Engineer: The target is the replication initiation control protein YabA: MDRNEIFEKIMRLEMNVNQLSKETSELKAHAVELVEENVALQLENDNLKKVLGNDEPTTIDTANSKPAKAVKKPLPSKDNLAILYGEGFHICKGELFGKHRHGEDCLFCLEVLSD

The starting design is a 92-residue minibinder: SVNMLIEEAKYLKMLVIEEYINFPQDDESPEAKRILRLLRLMIQNINLGVALLESGKLSKKEIEDYKYHLEILKAIRLQVIEDVKEFERKNQ

Computed backbone of the complex, before any changes:
């Protein structure tokens, strides 16, 4: 194998490695997209089950809870914090930060939300 | 910077996605359903935050508020990891 053939093989191998890296990144992005669509559908399914009154608890809020995605100027910190508090976590600063509330209300967390 | 914050949020999202994928999707116990719902909500919340940051329309105050929100999500993830470990121990 002469020097030109060796160089050409190296260049082609480098091109193939670069192309494989690019295709791997694209496949990963598609896989993430599929997971995110699954997540969105599962959350929507959960909301529909609450509206239809299956054996899971139905809140009174479901009577008028259609327009979740119509929020015009969402502040991610405030609305998302309310969701996290509703799931049973502390959102106040300090040692309880992110810990379970175990079903109890926390005045410091409620202060964060009232602001 | 805003770009660093976006990358932090995307990294956290990938960690939560990995935890979501590895958790049993068909377990019908109330604890498993709660954990799965939490993981889904975290992924969706991070996606909304990233989209807002990438829009370039947030004020400096709103960006600082998201930094706080992201730290809460990190702390909650650590609690969810402990919940998963406890769930696995009880079902092993």
């Amino acid at each position: 194998m002469d020097r030109n053939e060796i160089f050409e093989k190296i260049m082609r191998l480098e091109m193939n490695v670069n192309q494989l890296s690019k295709e791997t990144s694209e496949l990963k992005a598609h896989a993430v997209e599929l997971v995110e669509e699954n997540v969105a559908l599962q959350l929507e399914n959960d909301n529909l089950k609450k509206v239809l009154g299956n054996d899971e608890p139905t809140t009174i809020d479901t009577a008028n809870s259609k327009p979740a995605k119509a929020v015009k100027k969402p502040l991610p910190s405030k609305d998302n914090l309310a969701i996290l508090y509703g799931e049973g976590f502390h959102i106040c600063k300090g040692e309880l930060f992110g810990k379970h509330r175990h079903g109890e209300d926390c005045l410091f967390c409620l202060e964060v939300l009232s602001d | 910077s805003v770009n660093m914050l976006i990358e932090e949020a995307k990294y956290l999202k990938m960690l939560v996605i990995e935890e979501y994928i590895n958790f049993p999707q068909d377990d019908e116990s109330p604890e498993a359903k709660r954990i799965l719902r939490l993981l889904r909500l975290m992924i969706q919340n991070i996606n909304l935050g990233v989209a807002l940051l990438e829009s370039g329309k947030l004020s400096k105050k709103e960006i600082e508020d998201y930094k706080y929100h992201l730290e809460i999500l990190k702390a909650i993830r650590l609690q969810v990891i402990e919940d998963v470990k406890e769930f696995e121990r009880k079902n092993q």

How does it sit?

Analyst: All the structures and binding outcomes here are computed, not measured. Binder helix 1 lies against the target's Val32, Val35 and Val39. Helix 2 reaches from target Val39 and Leu43 across to Asn80, Glu87 and Phe89. Helix 3 covers target Leu81, Leu84 and the loop from Phe89 to His100.

Engineer: What happens with threonine in place of Leu38?

Analyst: On binder helix 2, Leu38 rests against target Glu87 and Phe89. The design is predicted to bind much more tightly and becomes the parent for further substitutions. Thr38 keeps only the Phe89 contact, while binder Arg37 settles against target Glu87 and binder Gln79 against target Lys99. Leucine may fit awkwardly here, though the contacts leave the cause unclear.

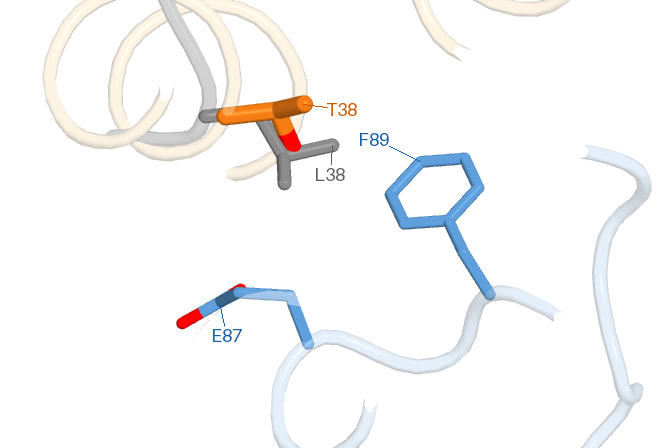
Threonine (orange) in place of Leu38 (gray), with target Glu87 and Phe89 in blue. In every panel, a dashed line is a polar contact in that particular model; some don't hold up in repeat predictions, and the text doesn't count them.

Engineer: And isoleucine in place of Leu41, together with alanine in place of Ile72?

Analyst: Leu41, on helix 2, touches target Leu43, Ile83 and Glu87; Ile72, on helix 3, touches target Leu81, Ile91 and Phe97. The modelled interaction gets stronger, and both substitutions carry forward. Of those partners, Ile41 loses Ile83 and Ala72 keeps just Phe97. Binder Tyr68 gains target Leu81 and Val112, perhaps because helix 3 can sit closer, but neither substitution can be credited alone.

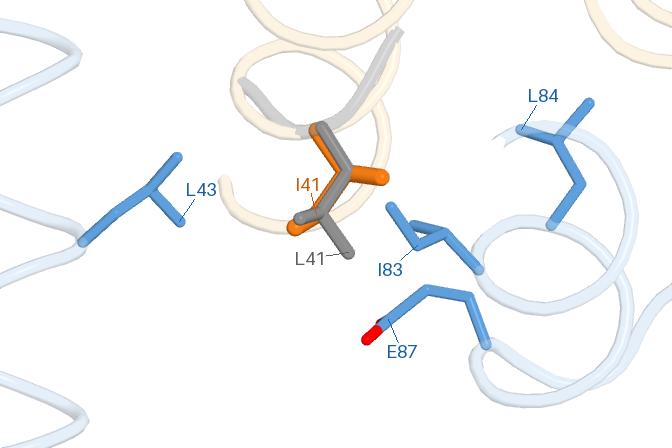
Isoleucine in place of Leu41, with target Leu43, Ile83, Leu84 and Glu87.

Engineer: What about methionine in place of Thr38?

Analyst: Thr38 touches target Phe89. Predicted binding is about the same, so the parent stays. Met38 reaches target Glu87 as well as Phe89, as leucine did, so size alone seems not to explain leucine's showing.

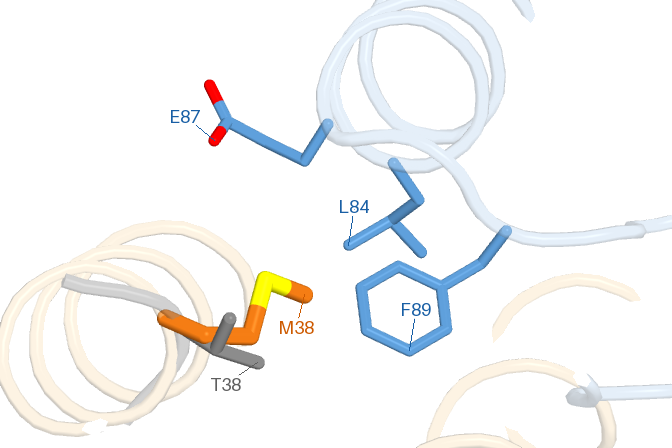
Methionine in place of Thr38, with target Leu84, Glu87 and Phe89.

Engineer: Tyrosine in place of Ala72?

Analyst: Ala72 contacts only target Phe97. This design is predicted to bind far more weakly, and alanine stays. Tyr72 adds target Leu81, Leu84, His90 and Ile91, with a hydrogen bond to the His90 backbone. However, binder Asn45 and Tyr68 lose hydrogen bonds to the target backbone at Asn80 and Lys93. The ring probably wedges the surfaces apart.

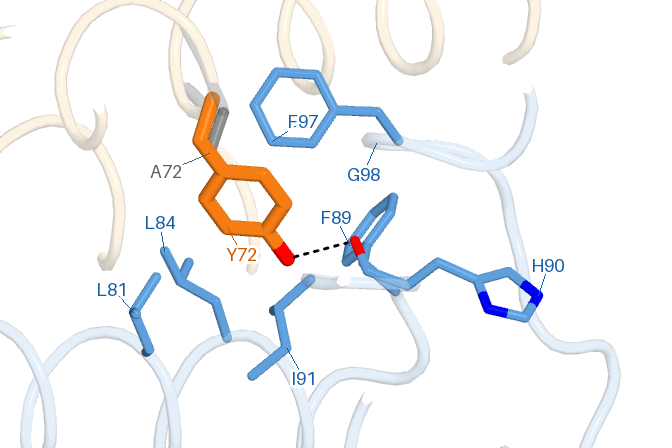
Tyrosine in place of Ala72, with target Leu81, Leu84, His90, Ile91 and Phe97.

Engineer: How about glutamate in place of both Leu52 and Gln79?

Analyst: Leu52, on helix 2, meets target Pro76; Gln79, on helix 3, meets target Lys99 and His100. The modelled interaction hardly changes, and neither is kept. Glu52 only grazes target Leu75 and Pro76, while Glu79 forms a salt bridge with target Lys99 and a hydrogen bond to the His100 backbone. A loss and a gain may cancel, or both may be unimportant.

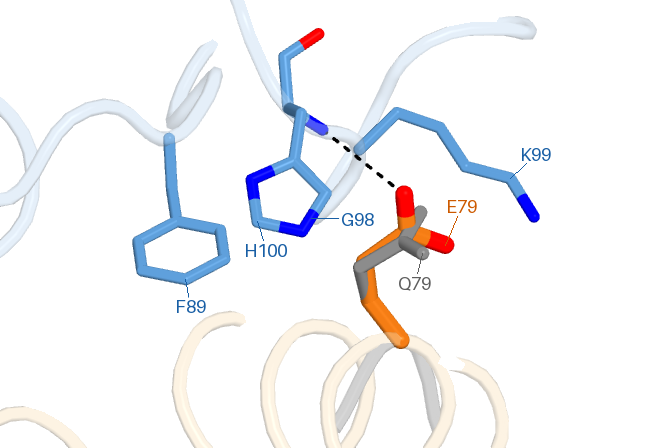
Glutamate in place of Gln79, with target Phe89, Lys99 and His100.

Engineer: Serine in place of Thr38?

Analyst: Threonine's partner is target Phe89. Predicted binding holds level, and the parent stands. Serine keeps that contact, suggesting that threonine's methyl group contributes little.

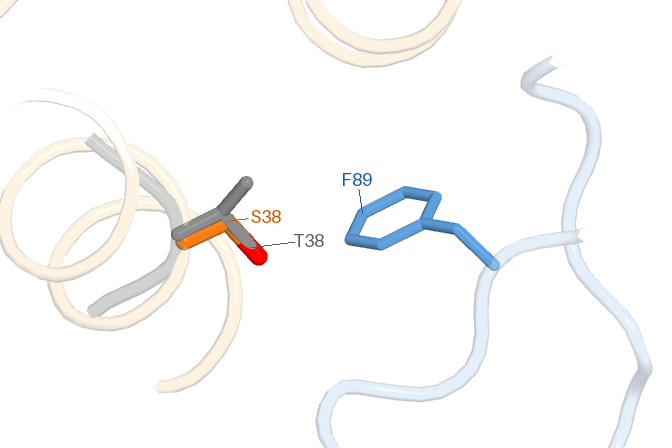
Serine in place of Thr38, with target Phe89.

Engineer: What does alanine in place of Tyr68 do?

Analyst: This helix 3 tyrosine lies against target Leu81, Lys93, Phe97 and Val112, and hydrogen-bonds to the target backbone at Ile91 and Lys93. The modelled interaction gets much weaker, so tyrosine is retained. Ala68 merely brushes target Phe97. The ring and hydroxyl together probably anchor the helix to the target loop.

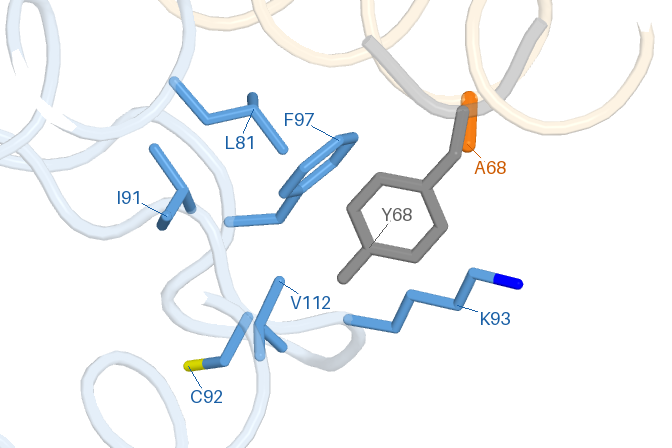
Alanine in place of Tyr68, with target Leu81, Ile91, Lys93, Phe97 and Val112.

Engineer: Aspartate in place of Gln44?

Analyst: Gln44, on helix 2, leans on target Leu43. The design is predicted to bind about as tightly as the parent, which stays. Asp44 keeps that contact and adds a salt bridge to target Lys72. Pairing the charges may only just repay the cost of drawing them away from water.

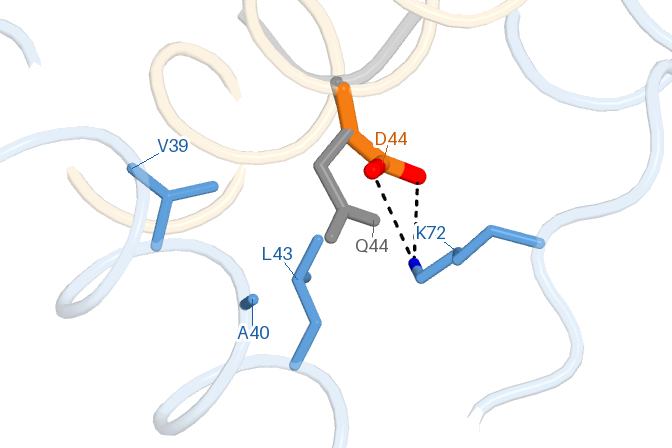
Aspartate in place of Gln44, with target Val39, Ala40, Leu43 and Lys72.

Engineer: And lysine in place of Asp83?

Analyst: On helix 3, Asp83 touches and hydrogen-bonds to target His100. Much weaker binding is predicted, so aspartate remains. Lys83 finds no lasting partner, and binder Gln79 also loses target His100. A carboxylate can accept a hydrogen bond from histidine whereas a charged lysine cannot, which likely loosens this end of the interface.

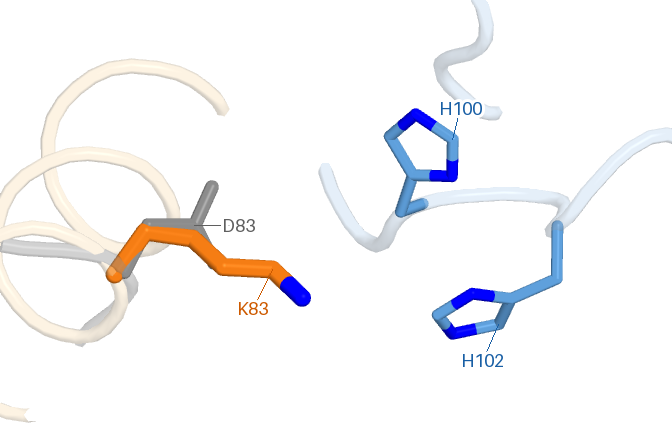
Lysine in place of Asp83, with target His100 and His102.

Engineer: Tyrosine in place of Ala75?

Analyst: Ala75, also on helix 3, sits against target Phe97. Computed binding is essentially unchanged, and the parent stays. Tyr75 has the same lone partner, so there seems to be room for a ring but little more for it to grip.

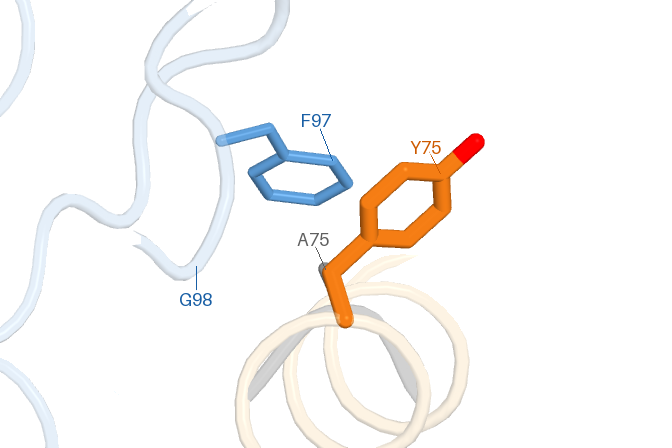
Tyrosine in place of Ala75, with target Phe97 and Gly98.

Engineer: What about phenylalanine in place of Ala72?

Analyst: The parent's alanine touches just target Phe97. The modelled interaction becomes far weaker, and the substitution is dropped. Phe72 reaches much the same target surface as tyrosine did, and binder Asn45 and Tyr68 lose the same hydrogen bonds. That points to the ring's bulk as the problem, with or without a hydroxyl.

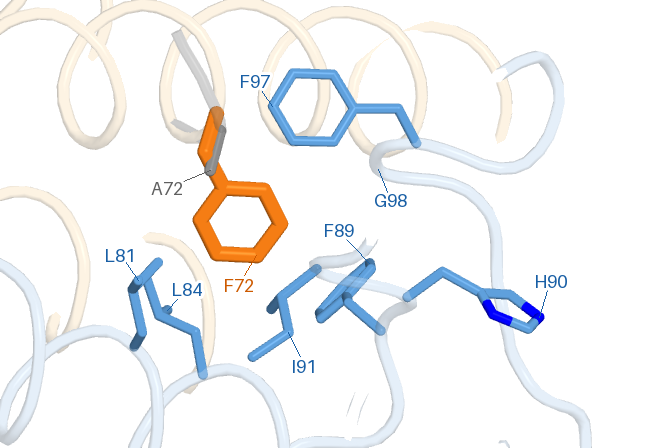
Phenylalanine in place of Ala72, with target Leu81, Leu84, His90, Ile91 and Phe97.

Engineer: Alanine in place of Tyr20, with histidine in place of Asn47?

Analyst: Tyr20, on helix 1, covers target Val35 and Val39 and hydrogen-bonds to target Asn38. Asn47, on helix 2, hydrogen-bonds to target Glu36. The design is predicted to bind more weakly and is set aside. Ala20 has no stable contact, His47 only skims target Glu36, and binder Met14 leaves target Val32. The hold on this target helix probably loosens, though either substitution could be responsible.

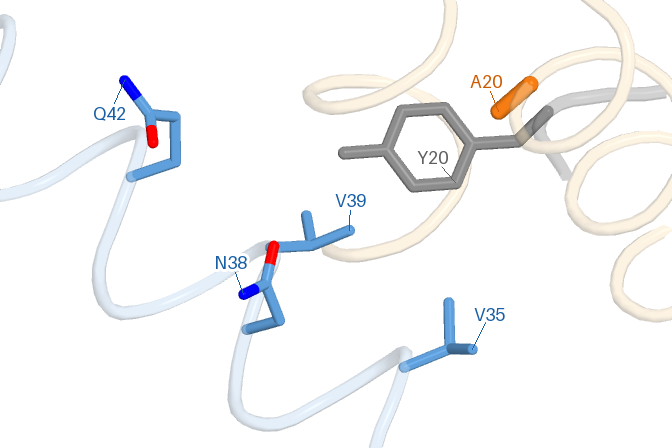
Alanine in place of Tyr20, with target Val35, Asn38, Val39 and Gln42.

Engineer: Aspartate in place of Leu48?

Analyst: Leu48, on helix 2, scarcely reaches target Asn80. Tighter binding is predicted, and this design becomes the parent. Asp48 nestles against target Pro74 and Leu75, hydrogen-bonding to the Leu75 backbone and to target Asn80. Binder Ile41 also picks up target Ile83. The carboxylate probably satisfies polar groups that leucine could not.

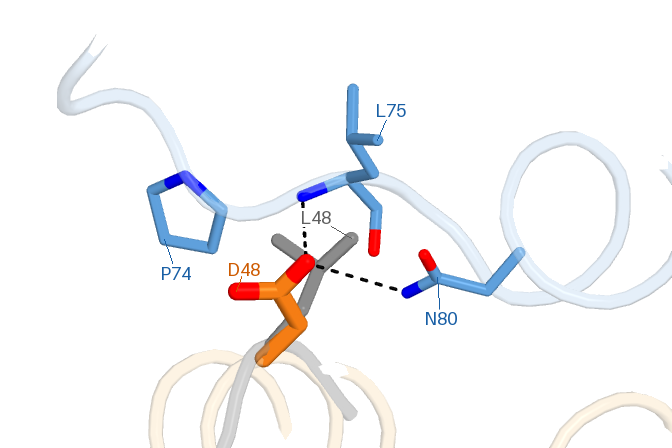
Aspartate in place of Leu48, with target Pro74, Leu75 and Asn80.

Engineer: Glutamate in place of Asp65?

Analyst: Asp65, on helix 3, makes glancing contact with target Ser77. The modelled interaction is about as strong as before, so aspartate stays. Glu65 is equally marginal, and its extra length apparently finds nothing new.

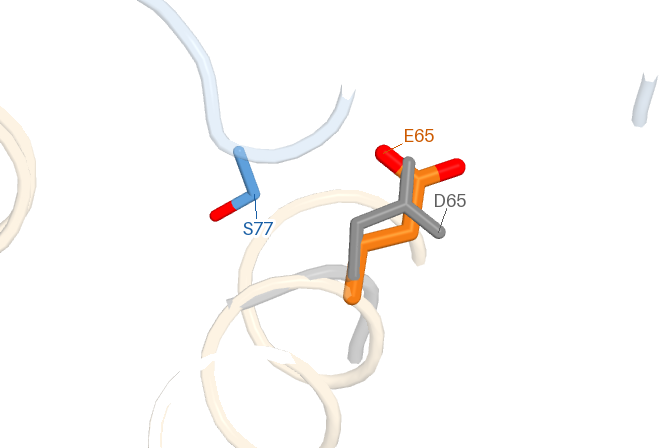
Glutamate in place of Asp65, with target Ser77.

Engineer: How does lysine in place of Arg34 fare?

Analyst: Arg34, on helix 2, has no consistent target partner. There is no appreciable change in predicted binding, and the parent stands. Lys34 forms a salt bridge with target Glu87 and a hydrogen bond to its backbone. These may add little because binder Arg37 already pairs with that glutamate.

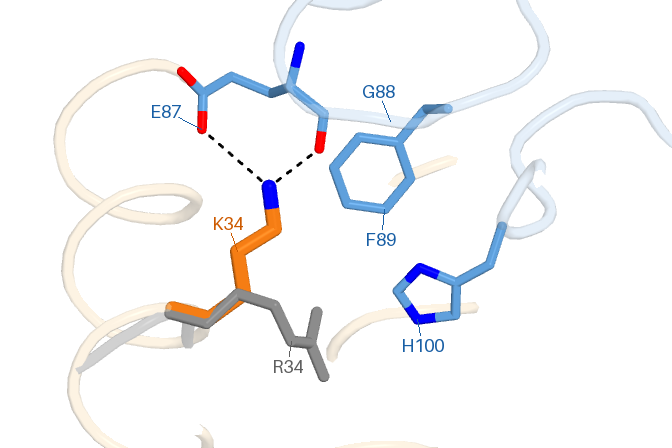
Lysine in place of Arg34, with target Glu87, Gly88, Phe89 and His100.

Engineer: Histidine in place of Lys13?

Analyst: Lys13, on helix 1, forms a salt bridge with target Glu36. The design is predicted to bind comparably, so lysine is kept. His13 touches and hydrogen-bonds to that glutamate, while binder Asn47 loses its own hydrogen bond to it. One polar arrangement seems to stand in for another.

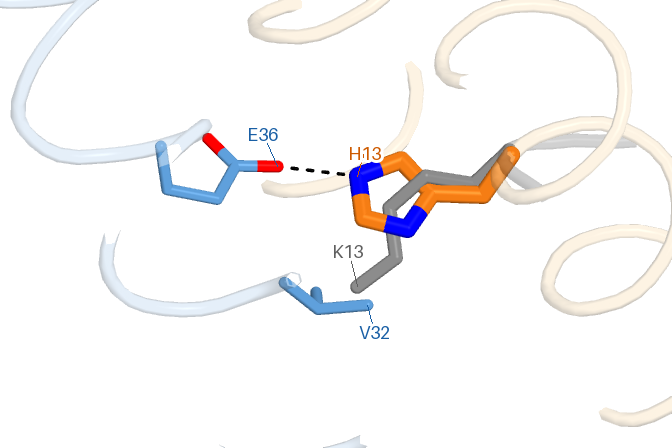
Histidine in place of Lys13, with target Val32 and Glu36.

Engineer: And tyrosine in place of Ala72, now that the parent has Asp48?

Analyst: Ala72 still rests on target Phe97. The modelled interaction gets weaker, and alanine stays. Tyr72 contacts target Leu81, Ile91, Cys92 and Phe97 and hydrogen-bonds to the Ile91 backbone. As with both earlier rings here, binder Tyr68 loses target Val112 and its bond to the Lys93 backbone, suggesting that bulk at 72 displaces it.

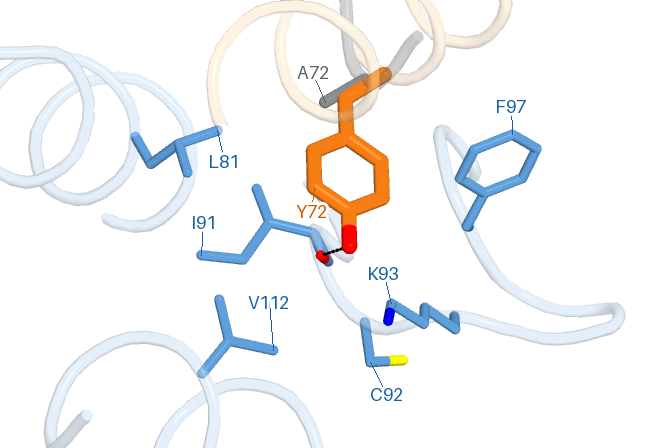
Tyrosine in place of Ala72, with target Leu81, Ile91, Cys92, Lys93, Phe97 and Val112.

Engineer: Which design comes out best overall?

Analyst: The one carrying Thr38, Ile41, Asp48 and Ala72, which is predicted to bind far more tightly than the start, with a confidently modelled interface: SVNMLIEEAKYLKMLVIEEYINFPQDDESPEAKRILRTLRIMIQNINDGVALLESGKLSKKEIEDYKYHLEALKAIRLQVIEDVKEFERKNQ

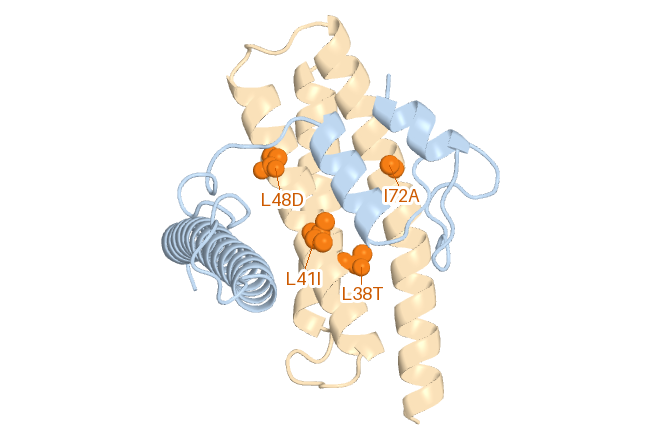
The whole final complex, with the target pale blue, the binder pale orange and the side chains that differ from the start as orange spheres.

Engineer: So what does this target want from a binder?

Analyst: The predictions favor tyrosine at binder position 68, gripping the target loop around Ile91 and Lys93, and aspartates at 83 and 48, the former facing target His100 and the latter target Leu75 and Asn80. They also favor keeping binder Tyr20 and Asn47 against the target helix around Glu36, and combining Ile41 with Ala72, though each pair is judged only together. At binder position 38, beside target Phe89, threonine, serine and methionine serve about equally.

They argue against leucine at 38, an aromatic ring at 72, alanine at 68 and lysine at 83. Extra salt bridges from 34 or 44 bring no clear predicted gain, and added packing is disfavored where it disturbs the binder's Tyr68.